# Side-chain requirements of a nanobody interface with HigA

## The target and its site

The target was killer suppression protein HigA from the FCB group of bacteria, in a sequence that may represent one domain of the protein. The binder was a 114-residue nanobody (VHH), numbered here sequentially rather than by an antibody scheme. Nothing was assayed: all structures and effects on binding were predicted by a model.

Target sequence: MKITYKNKKLEKSLTDDKELIKTYGELAKKIKQRVKELTEADSLLVISQLPALRLHPYKGNRIGEWSIDIKENWRIIFEIAQDPIPKQDGGGVNLLLITAIEVVSVEDPH

Starting nanobody: QVQLQESGGGLVQAGGSLRLSCAASGSISNIKFMGWYRQAPGKQREFVAISSKTMTVYAGSVKGRFTISRDNAKNTVYLQMNSLEPEDTAVYYCNVVWEDRQYWGQGTQVTVSA

Here is the predicted structure of the unmutated complex.
Amino acid sequence: MKITYKNKKLEKSLTDDKELIKTYGELAKKIKQRVKELTEADSLLVISQLPALRLHPYKGNRIGEWSIDIKENWRIIFEIAQDPIPKQDGGGVNLLLITAIEVVSVEDPH
Amino acid sequence: QVQLQESGGGLVQAGGSLRLSCAASGSISNIKFMGWYRQAPGKQREFVAISSKTMTVYAGSVKGRFTISRDNAKNTVYLQMNSLEPEDTAVYYCNVVWEDRQYWGQGTQVTVSA
Repeated sequence: MKITYKNKKLEKSLTDDKELIKTYGELAKKIKQRVKELTEADSLLVISQLPALRLHPYKGNRIGEWSIDIKENWRIIFEIAQDPIPKQDGGGVNLLLITAIEVVSVEDPH
Repeated sequence: QVQLQESGGGLVQAGGSLRLSCAASGSISNIKFMGWYRQAPGKQREFVAISSKTMTVYAGSVKGRFTISRDNAKNTVYLQMNSLEPEDTAVYYCNVVWEDRQYWGQGTQVTVSA
């Protein structure tokens, strides 16, 4: 997919090997794997078929944000970078047609 | 406009095999995705398999039993279904994504008897 980043600091922390290791330490290897999986997937449907990633949308005050698992409680949070967001019949997001995302954060919910 | 012609459905006993095919017609090039969905009675349409230029993806329930393949010169997608189970009984729909639009076939019935 086409991957953009909320800001340059975030982009560098996820795409530059030195900054990745400096920022995330022991998580760096798994984060690099997750970014590779996102980059190589032809659509979000591919990501939904990777059980370890537990792809899911957020609700409530975080509506529009999506999560995949890194390791333990750590997550990559992103938004769909397509406007309008492709929908299937019945109004749900059409994962097959999602081909561009923007990474907004890397989080441990605690 | 993309038109889809499906074939290969039918009745088969559990453990048997079927091969579905779907040809896309029209002056089309660079089809992004070709694949298969299915709908069992009383259920929602579900993903089965999809093929792009670089990858294939399967639903967990069919992985290892079904094989998708694609002939880009003929704009045709195939689904080889092996080790069929009664739970595979459904109408199978061809799906094509071209110019960011989905196109659907009419469906072909697959029935797997115990």

The site on HigA comprised the helical residues Glu40, Leu45, Val46, Gln49, Leu96 and Leu97 and the loop residues Asp42, Ser43, Asn94 and Thr99. The nanobody met it with Phe33 of CDR1, Phe47 of the framework, several CDR2 residues, and Val97 and Gln102 of CDR3. In each round, a script applied edits to the best design so far, called the template.

## CDR1 and its neighbours

In round 1, engineering p.Phe33Ile + p.Ile50Arg into the template was predicted to loosen binding greatly. The binder's Phe33 had packed against target Asp42, Ser43 and Leu96, and its Ile50 against the same leucine. The variant could not be placed with confidence. Removing a ring and bringing a charge beside a hydrophobic patch could each have been costly.

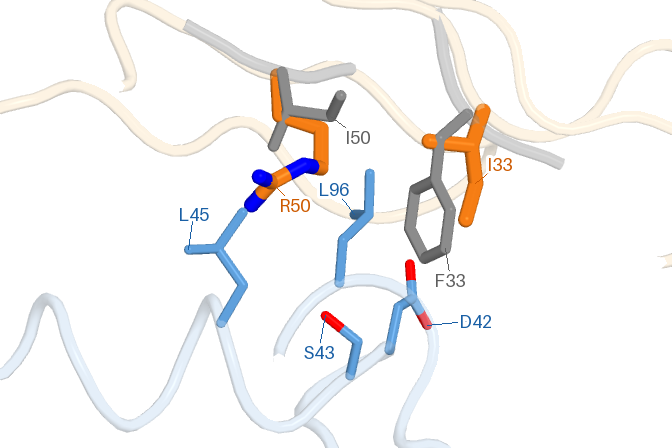
Close-up of p.Phe33Ile + p.Ile50Arg laid onto the template's pose, with old side chains gray, new ones orange, and target Asp42, Ser43, Leu45 and Leu96 blue. Each close-up shows one of several predicted models, with close polar atoms joined by dashes; the description keeps to bonds found in a majority of the models.

The binder with p.Phe33Thr, in round 2, was expected to bind less avidly than the template. Threonine only grazed target Glu40 and Asp42, and the pose shifted. The binder's Ile50 moved from target Leu96 to Asp42 and Val46, while its Tyr37 took up Leu96. The hydrogen bonds from binder Ser52 and Thr54 to target Asp42 disappeared, suggesting that the ring had helped hold CDR2 in register.

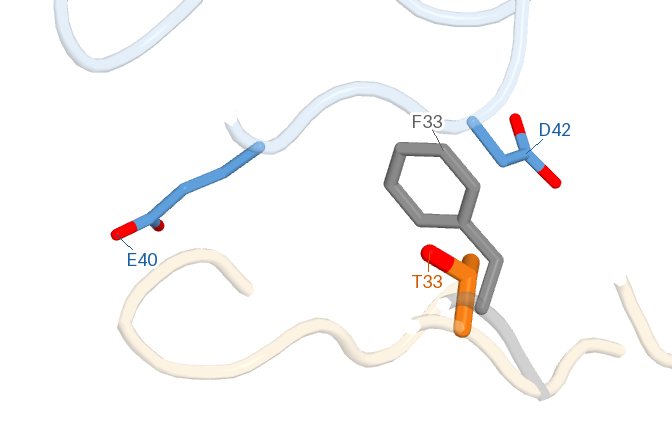
Close-up of p.Phe33Thr with target Glu40 and Asp42, the old binder laid onto the new pose.

## The CDR2 and CDR3 loops

With p.Met55Leu + p.Tyr58Phe, in round 3, predicted binding came out much weaker than for the template. In CDR2, Met55 had lain across target Ala41, Asp42 and Val46, whereas Tyr58 had only brushed target Gln49. No reliable pose emerged. Branched leucine may have fitted less well than flexible methionine, although the edits were not separated.

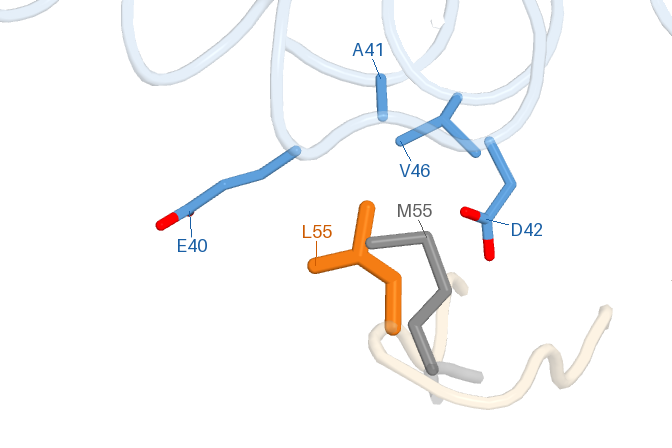
Close-up of p.Met55Leu with target Glu40, Ala41, Asp42 and Val46.

Engineered into the template in round 4, p.Val57Pro was predicted to loosen binding sharply. The binder's valine had packed against target Val46 and Gln49, and the variant's position was uncertain. Proline lacks a backbone amide hydrogen and restricts the chain, so it may have distorted this stretch of CDR2.

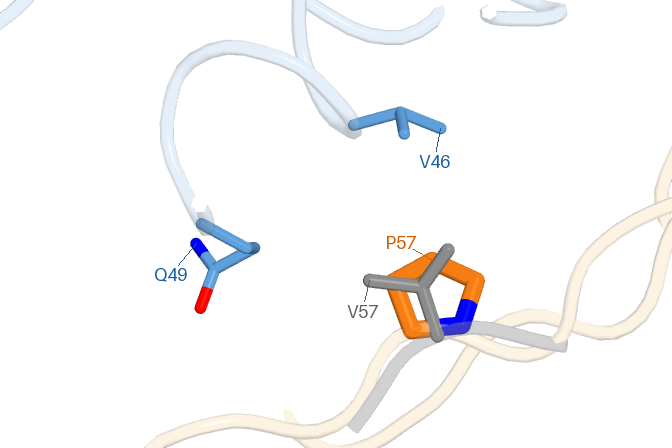
Close-up of p.Val57Pro with target Val46 and Gln49.

The binder with p.Asp100Gly, in round 5, was expected to bind far less avidly than the template. No dependable complex was obtained, although Asp100 of CDR3 had made only marginal contact with target Leu97. The contacts did not explain the loss; glycine may have made the loop too flexible.

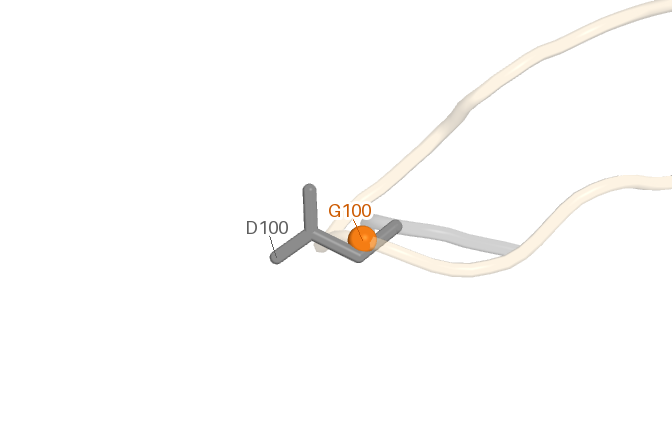
Close-up of p.Asp100Gly, with no target residue near enough to be drawn.

## The surface around target Leu96

With p.Ile50Leu + p.Ala59His, in round 6, predicted binding came out stronger than for the template, and the variant took its place. The binder's Leu50 packed against target Leu96 as isoleucine had, and its His59 skimmed target Gln49 as alanine had. Moving the branch away from the backbone may have improved the hydrophobic fit at position 50, but the unchanged contacts credited neither edit.

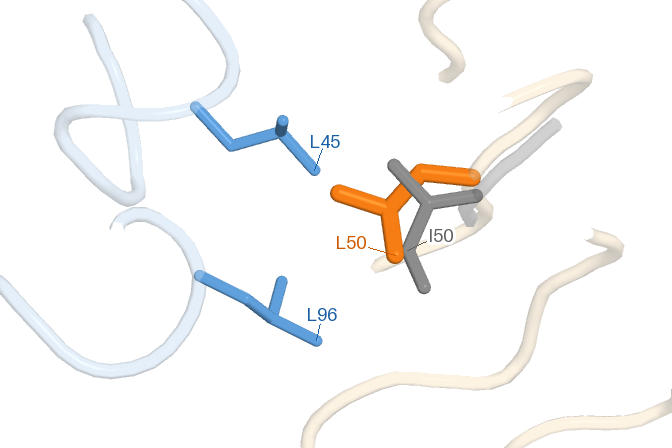
Close-up of p.Ile50Leu with target Leu45 and Leu96.

Introduced in round 7, p.Phe33Gln + p.His59Tyr was predicted to loosen binding severely, and the model found no convincing pose. Polar, flexible glutamine was probably a poor substitute for the binder's ring against target Asp42, Ser43 and Leu96, in keeping with round 2. An effect of tyrosine at the peripheral position 59 could not be excluded.

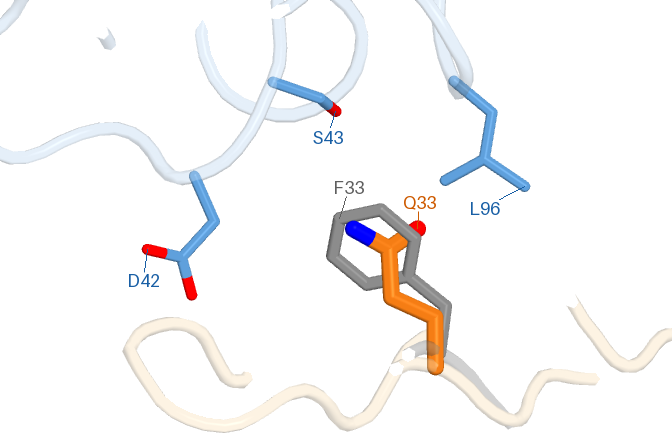
Close-up of p.Phe33Gln laid onto the template's pose, with target Asp42, Ser43 and Leu96.

The binder with p.Leu50Tyr + p.Tyr58Phe, in round 8, was expected to bind less avidly than the template. Its Tyr50 kept the contact with target Leu96, reached Leu45 and Val46, and hydrogen-bonded to Ser43, while its Phe58 stayed at the margin of target Gln49. However, binder Ser52 no longer packed against target Asp42. The larger ring may have gained its contacts at a neighbour's expense.

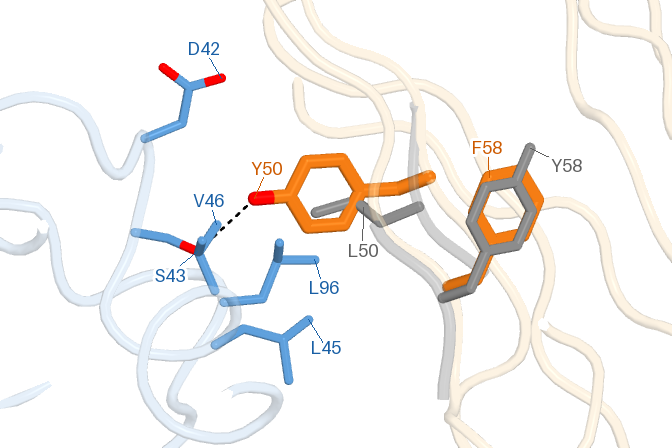
Close-up of p.Leu50Tyr + p.Tyr58Phe with target Asp42, Ser43, Leu45, Val46 and Leu96.

With p.Leu50Ile + p.Met55Leu, in round 9, predicted binding came out far weaker than for the template. The variant had no trustworthy pose from which to read contacts with target Leu96 or the Ala41 to Val46 stretch. Because the starting binder had accommodated Ile50, and round 3 had also carried Leu55, suspicion fell mainly on the loss of methionine.

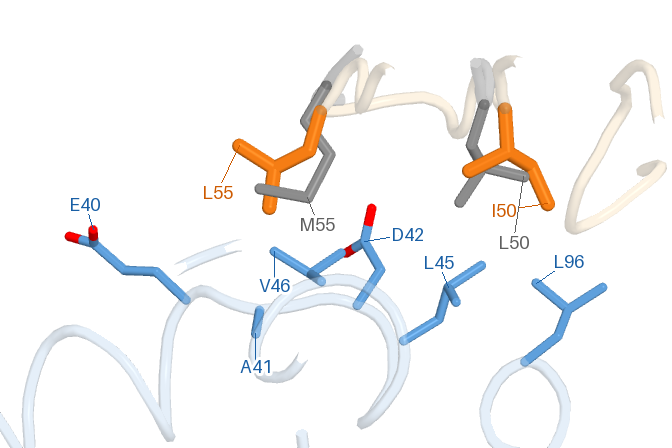
Close-up of p.Leu50Ile + p.Met55Leu with target Glu40, Ala41, Asp42, Leu45, Val46 and Leu96.

## The Asp42 loop and the base of CDR3

Engineered into the template in round 10, p.Ser52Thr + p.Tyr58Phe was predicted to tighten binding, and both edits were carried forward. Like serine, the binder's Thr52 packed against target Asp42 and hydrogen-bonded to it, while its Phe58 remained peripheral to target Gln49. Threonine's methyl group may have steadied the hydroxyl, though the gain belonged to the pair. Phe58 alone now seemed a less likely cause of the losses in rounds 3 and 8.

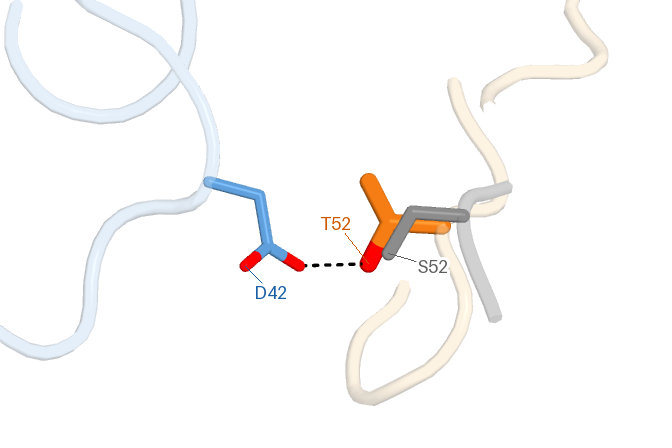
Close-up of p.Ser52Thr with target Asp42.

The binder with p.Val57His + p.Asn95Tyr, in round 11, was expected to bind much less avidly than the template. Its Val57 had rested on target Val46 and Gln49, and its Asn95, at the base of CDR3, had grazed target Leu96. The variant could not be positioned reliably. Both edits replaced a compact side chain with a ring, so crowding at either position was plausible.

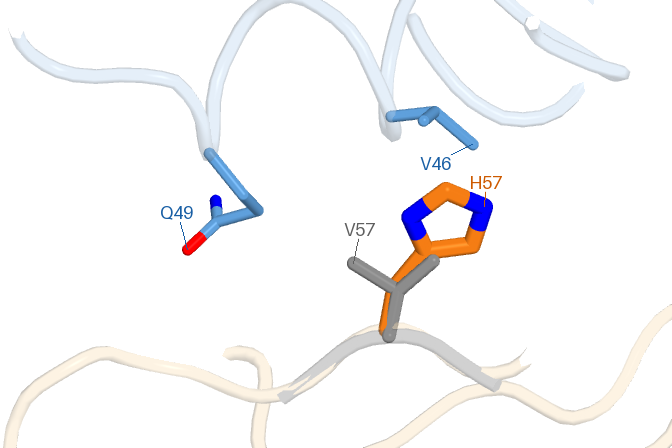
Close-up of p.Val57His laid onto the template's pose, with target Val46 and Gln49.

With p.Asn95Asp, in round 12, predicted binding came out stronger than for the template, which the variant replaced. The binder's aspartate touched target Leu96 as lightly as asparagine had, and binder Gln102 ceased to pack against target Leu97. These contacts did not account for the gain. A negative charge at nearly constant size may have altered local electrostatics or the set of CDR3.

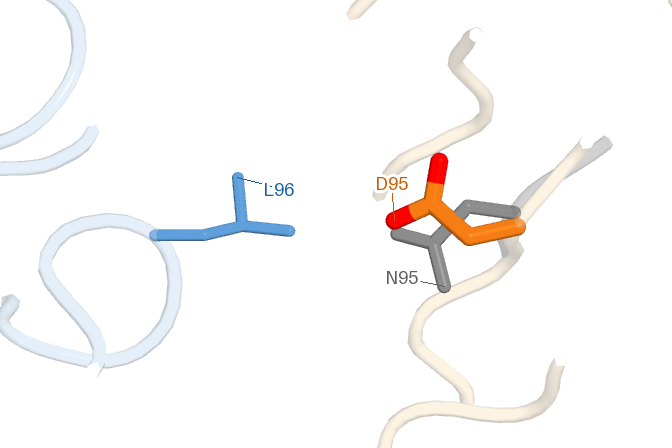
Close-up of p.Asn95Asp with target Leu96.

## Side chains facing Leu96 and Asp42

Engineered into the template in round 13, p.Leu50Tyr was predicted to loosen binding greatly. The binder's tyrosine added target Leu45 to its contact with Leu96, but the hydrogen bond of round 8 was absent and binder Met55 lost its packing against target Asp42. Tested alone, the ring again appeared to disturb the neighbouring CDR2 contacts.

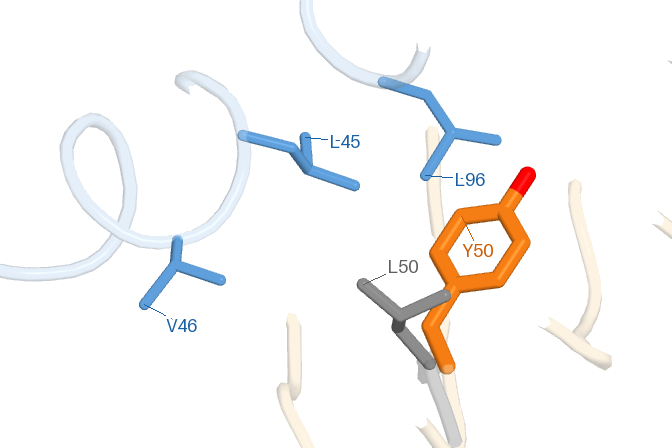
Close-up of p.Leu50Tyr with target Leu45, Val46 and Leu96.

The binder with p.Thr54Tyr + p.Gln102Ser, in round 14, was expected to bind far less avidly than the template. Its Thr54 had hydrogen-bonded to target Asp42, and its Gln102 to target Asn94. No credible pose remained. Both replacements could still form hydrogen bonds, but tyrosine was probably too long and serine too short for these partners; their separate costs were unknown.

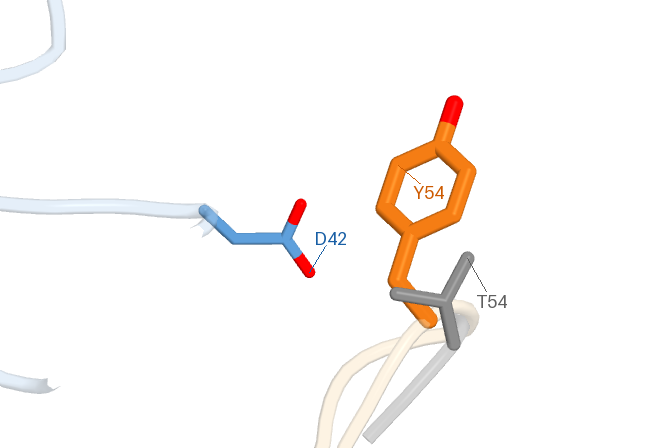
Close-up of p.Thr54Tyr laid onto the template's pose, with target Asp42.

With p.Leu50Val + p.Asp100Ser, in round 15, predicted binding came out much weaker than for the template. The binder's Val50 only brushed target Leu45 and Leu96, and its Met55 lost contact with target Asp42. Binder Ser100, like aspartate, was marginal to target Leu97. Valine seemed too short to fill the space, but round 5 suggested that losing Asp100 could also have contributed.

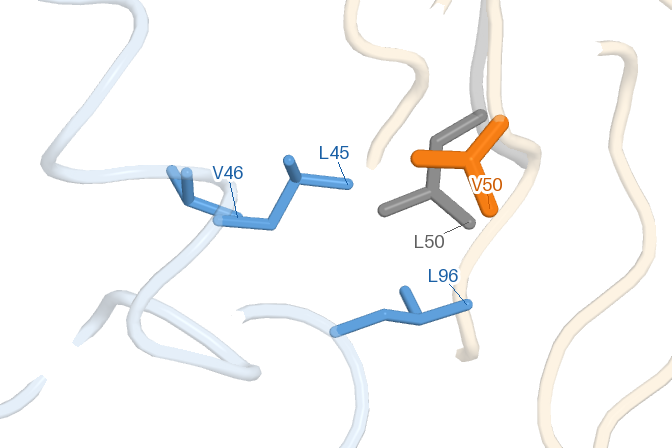
Close-up of p.Leu50Val with target Leu45, Val46 and Leu96.

Introduced in round 16, p.Phe33Leu was predicted to loosen binding sharply. The binder's leucine made only glancing contact with target Asp42 and Leu96. Binder Gln102 gained packing against target Leu96, but the Thr54 hydrogen bond and Met55 packing at target Asp42 were lost. Hydrophobicity alone appeared insufficient at position 33 without the breadth of the ring.

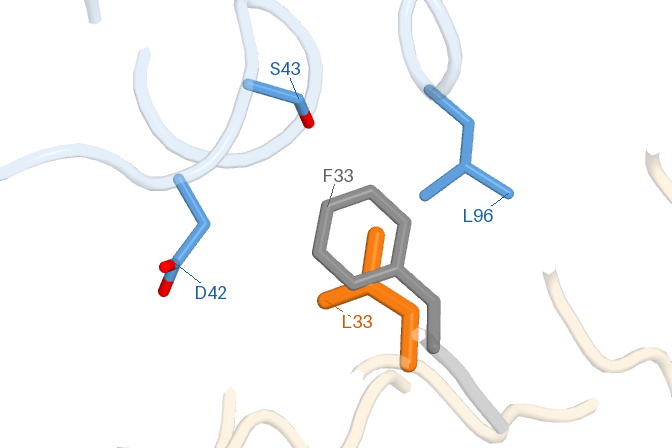
Close-up of p.Phe33Leu with target Asp42, Ser43 and Leu96.

The binder with p.Asp95Glu, in round 17, was expected to bind far less avidly than the template. Its glutamate still only grazed target Leu96, and its Gln102 regained packing against target Leu97, so the contacts offered no explanation. With the charge conserved, the extra methylene may have misplaced the carboxylate or crowded the base of CDR3.

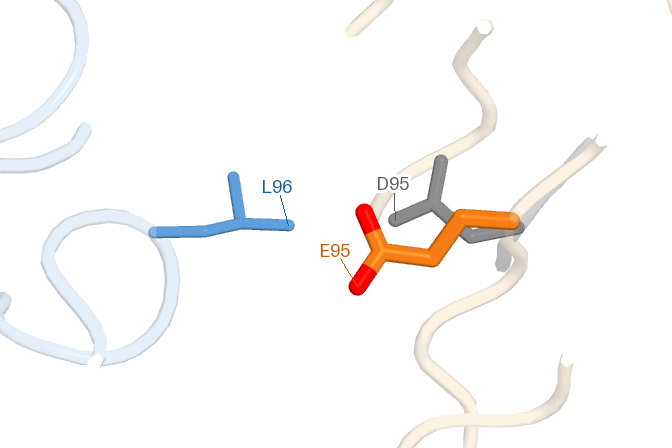
Close-up of p.Asp95Glu with target Leu96.

## The assembled interface

The best design overall was that of round 12, carrying p.Ile50Leu + p.Ser52Thr + p.Tyr58Phe + p.Ala59His + p.Asn95Asp. It was predicted to bind far more strongly than the starting nanobody, through a confidently modelled interface.

Final nanobody: QVQLQESGGGLVQAGGSLRLSCAASGSISNIKFMGWYRQAPGKQREFVALSTKTMTVFHGSVKGRFTISRDNAKNTVYLQMNSLEPEDTAVYYCDVVWEDRQYWGQGTQVTVSA

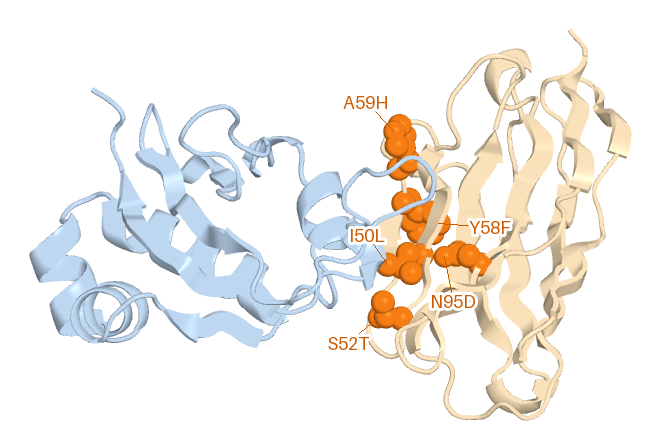
The whole final complex, with the target pale blue, the binder pale orange, and side chains that differ from the start as orange spheres.

## What HigA wants from a binder

The predictions favored a hydrophobic cover for target Leu96, supplied by the binder's Phe33, Leu50 and Val97. Position 33 preferred its aromatic ring to every replacement tried, and position 50 suited a medium-sized aliphatic side chain. At target Asp42, the favored design offered short hydroxyl donors, Thr52 and Thr54, beside the flexible Met55. Its Phe47 covered target Leu45 and Gln49, its compact Val57 met target Val46 and Gln49, and its Gln102 had the reach to hydrogen-bond to target Asn94.

At the binder's periphery, the predictions favored aspartate at 95 and 100, while Phe58 and His59 were retained without evidence of individual benefit. They argued against smaller side chains at 33, tyrosine at 50, proline at 57, glutamate at 95 and glycine at 100. Leucine at 55, valine or arginine at 50, rings at 54, 57 or 95, and serine at 100 or 102 were also suspect, though tested only in pairs. Above all, the predictions favored preserving the binder's CDR2 contacts with target Asp42 over adding new contacts nearby.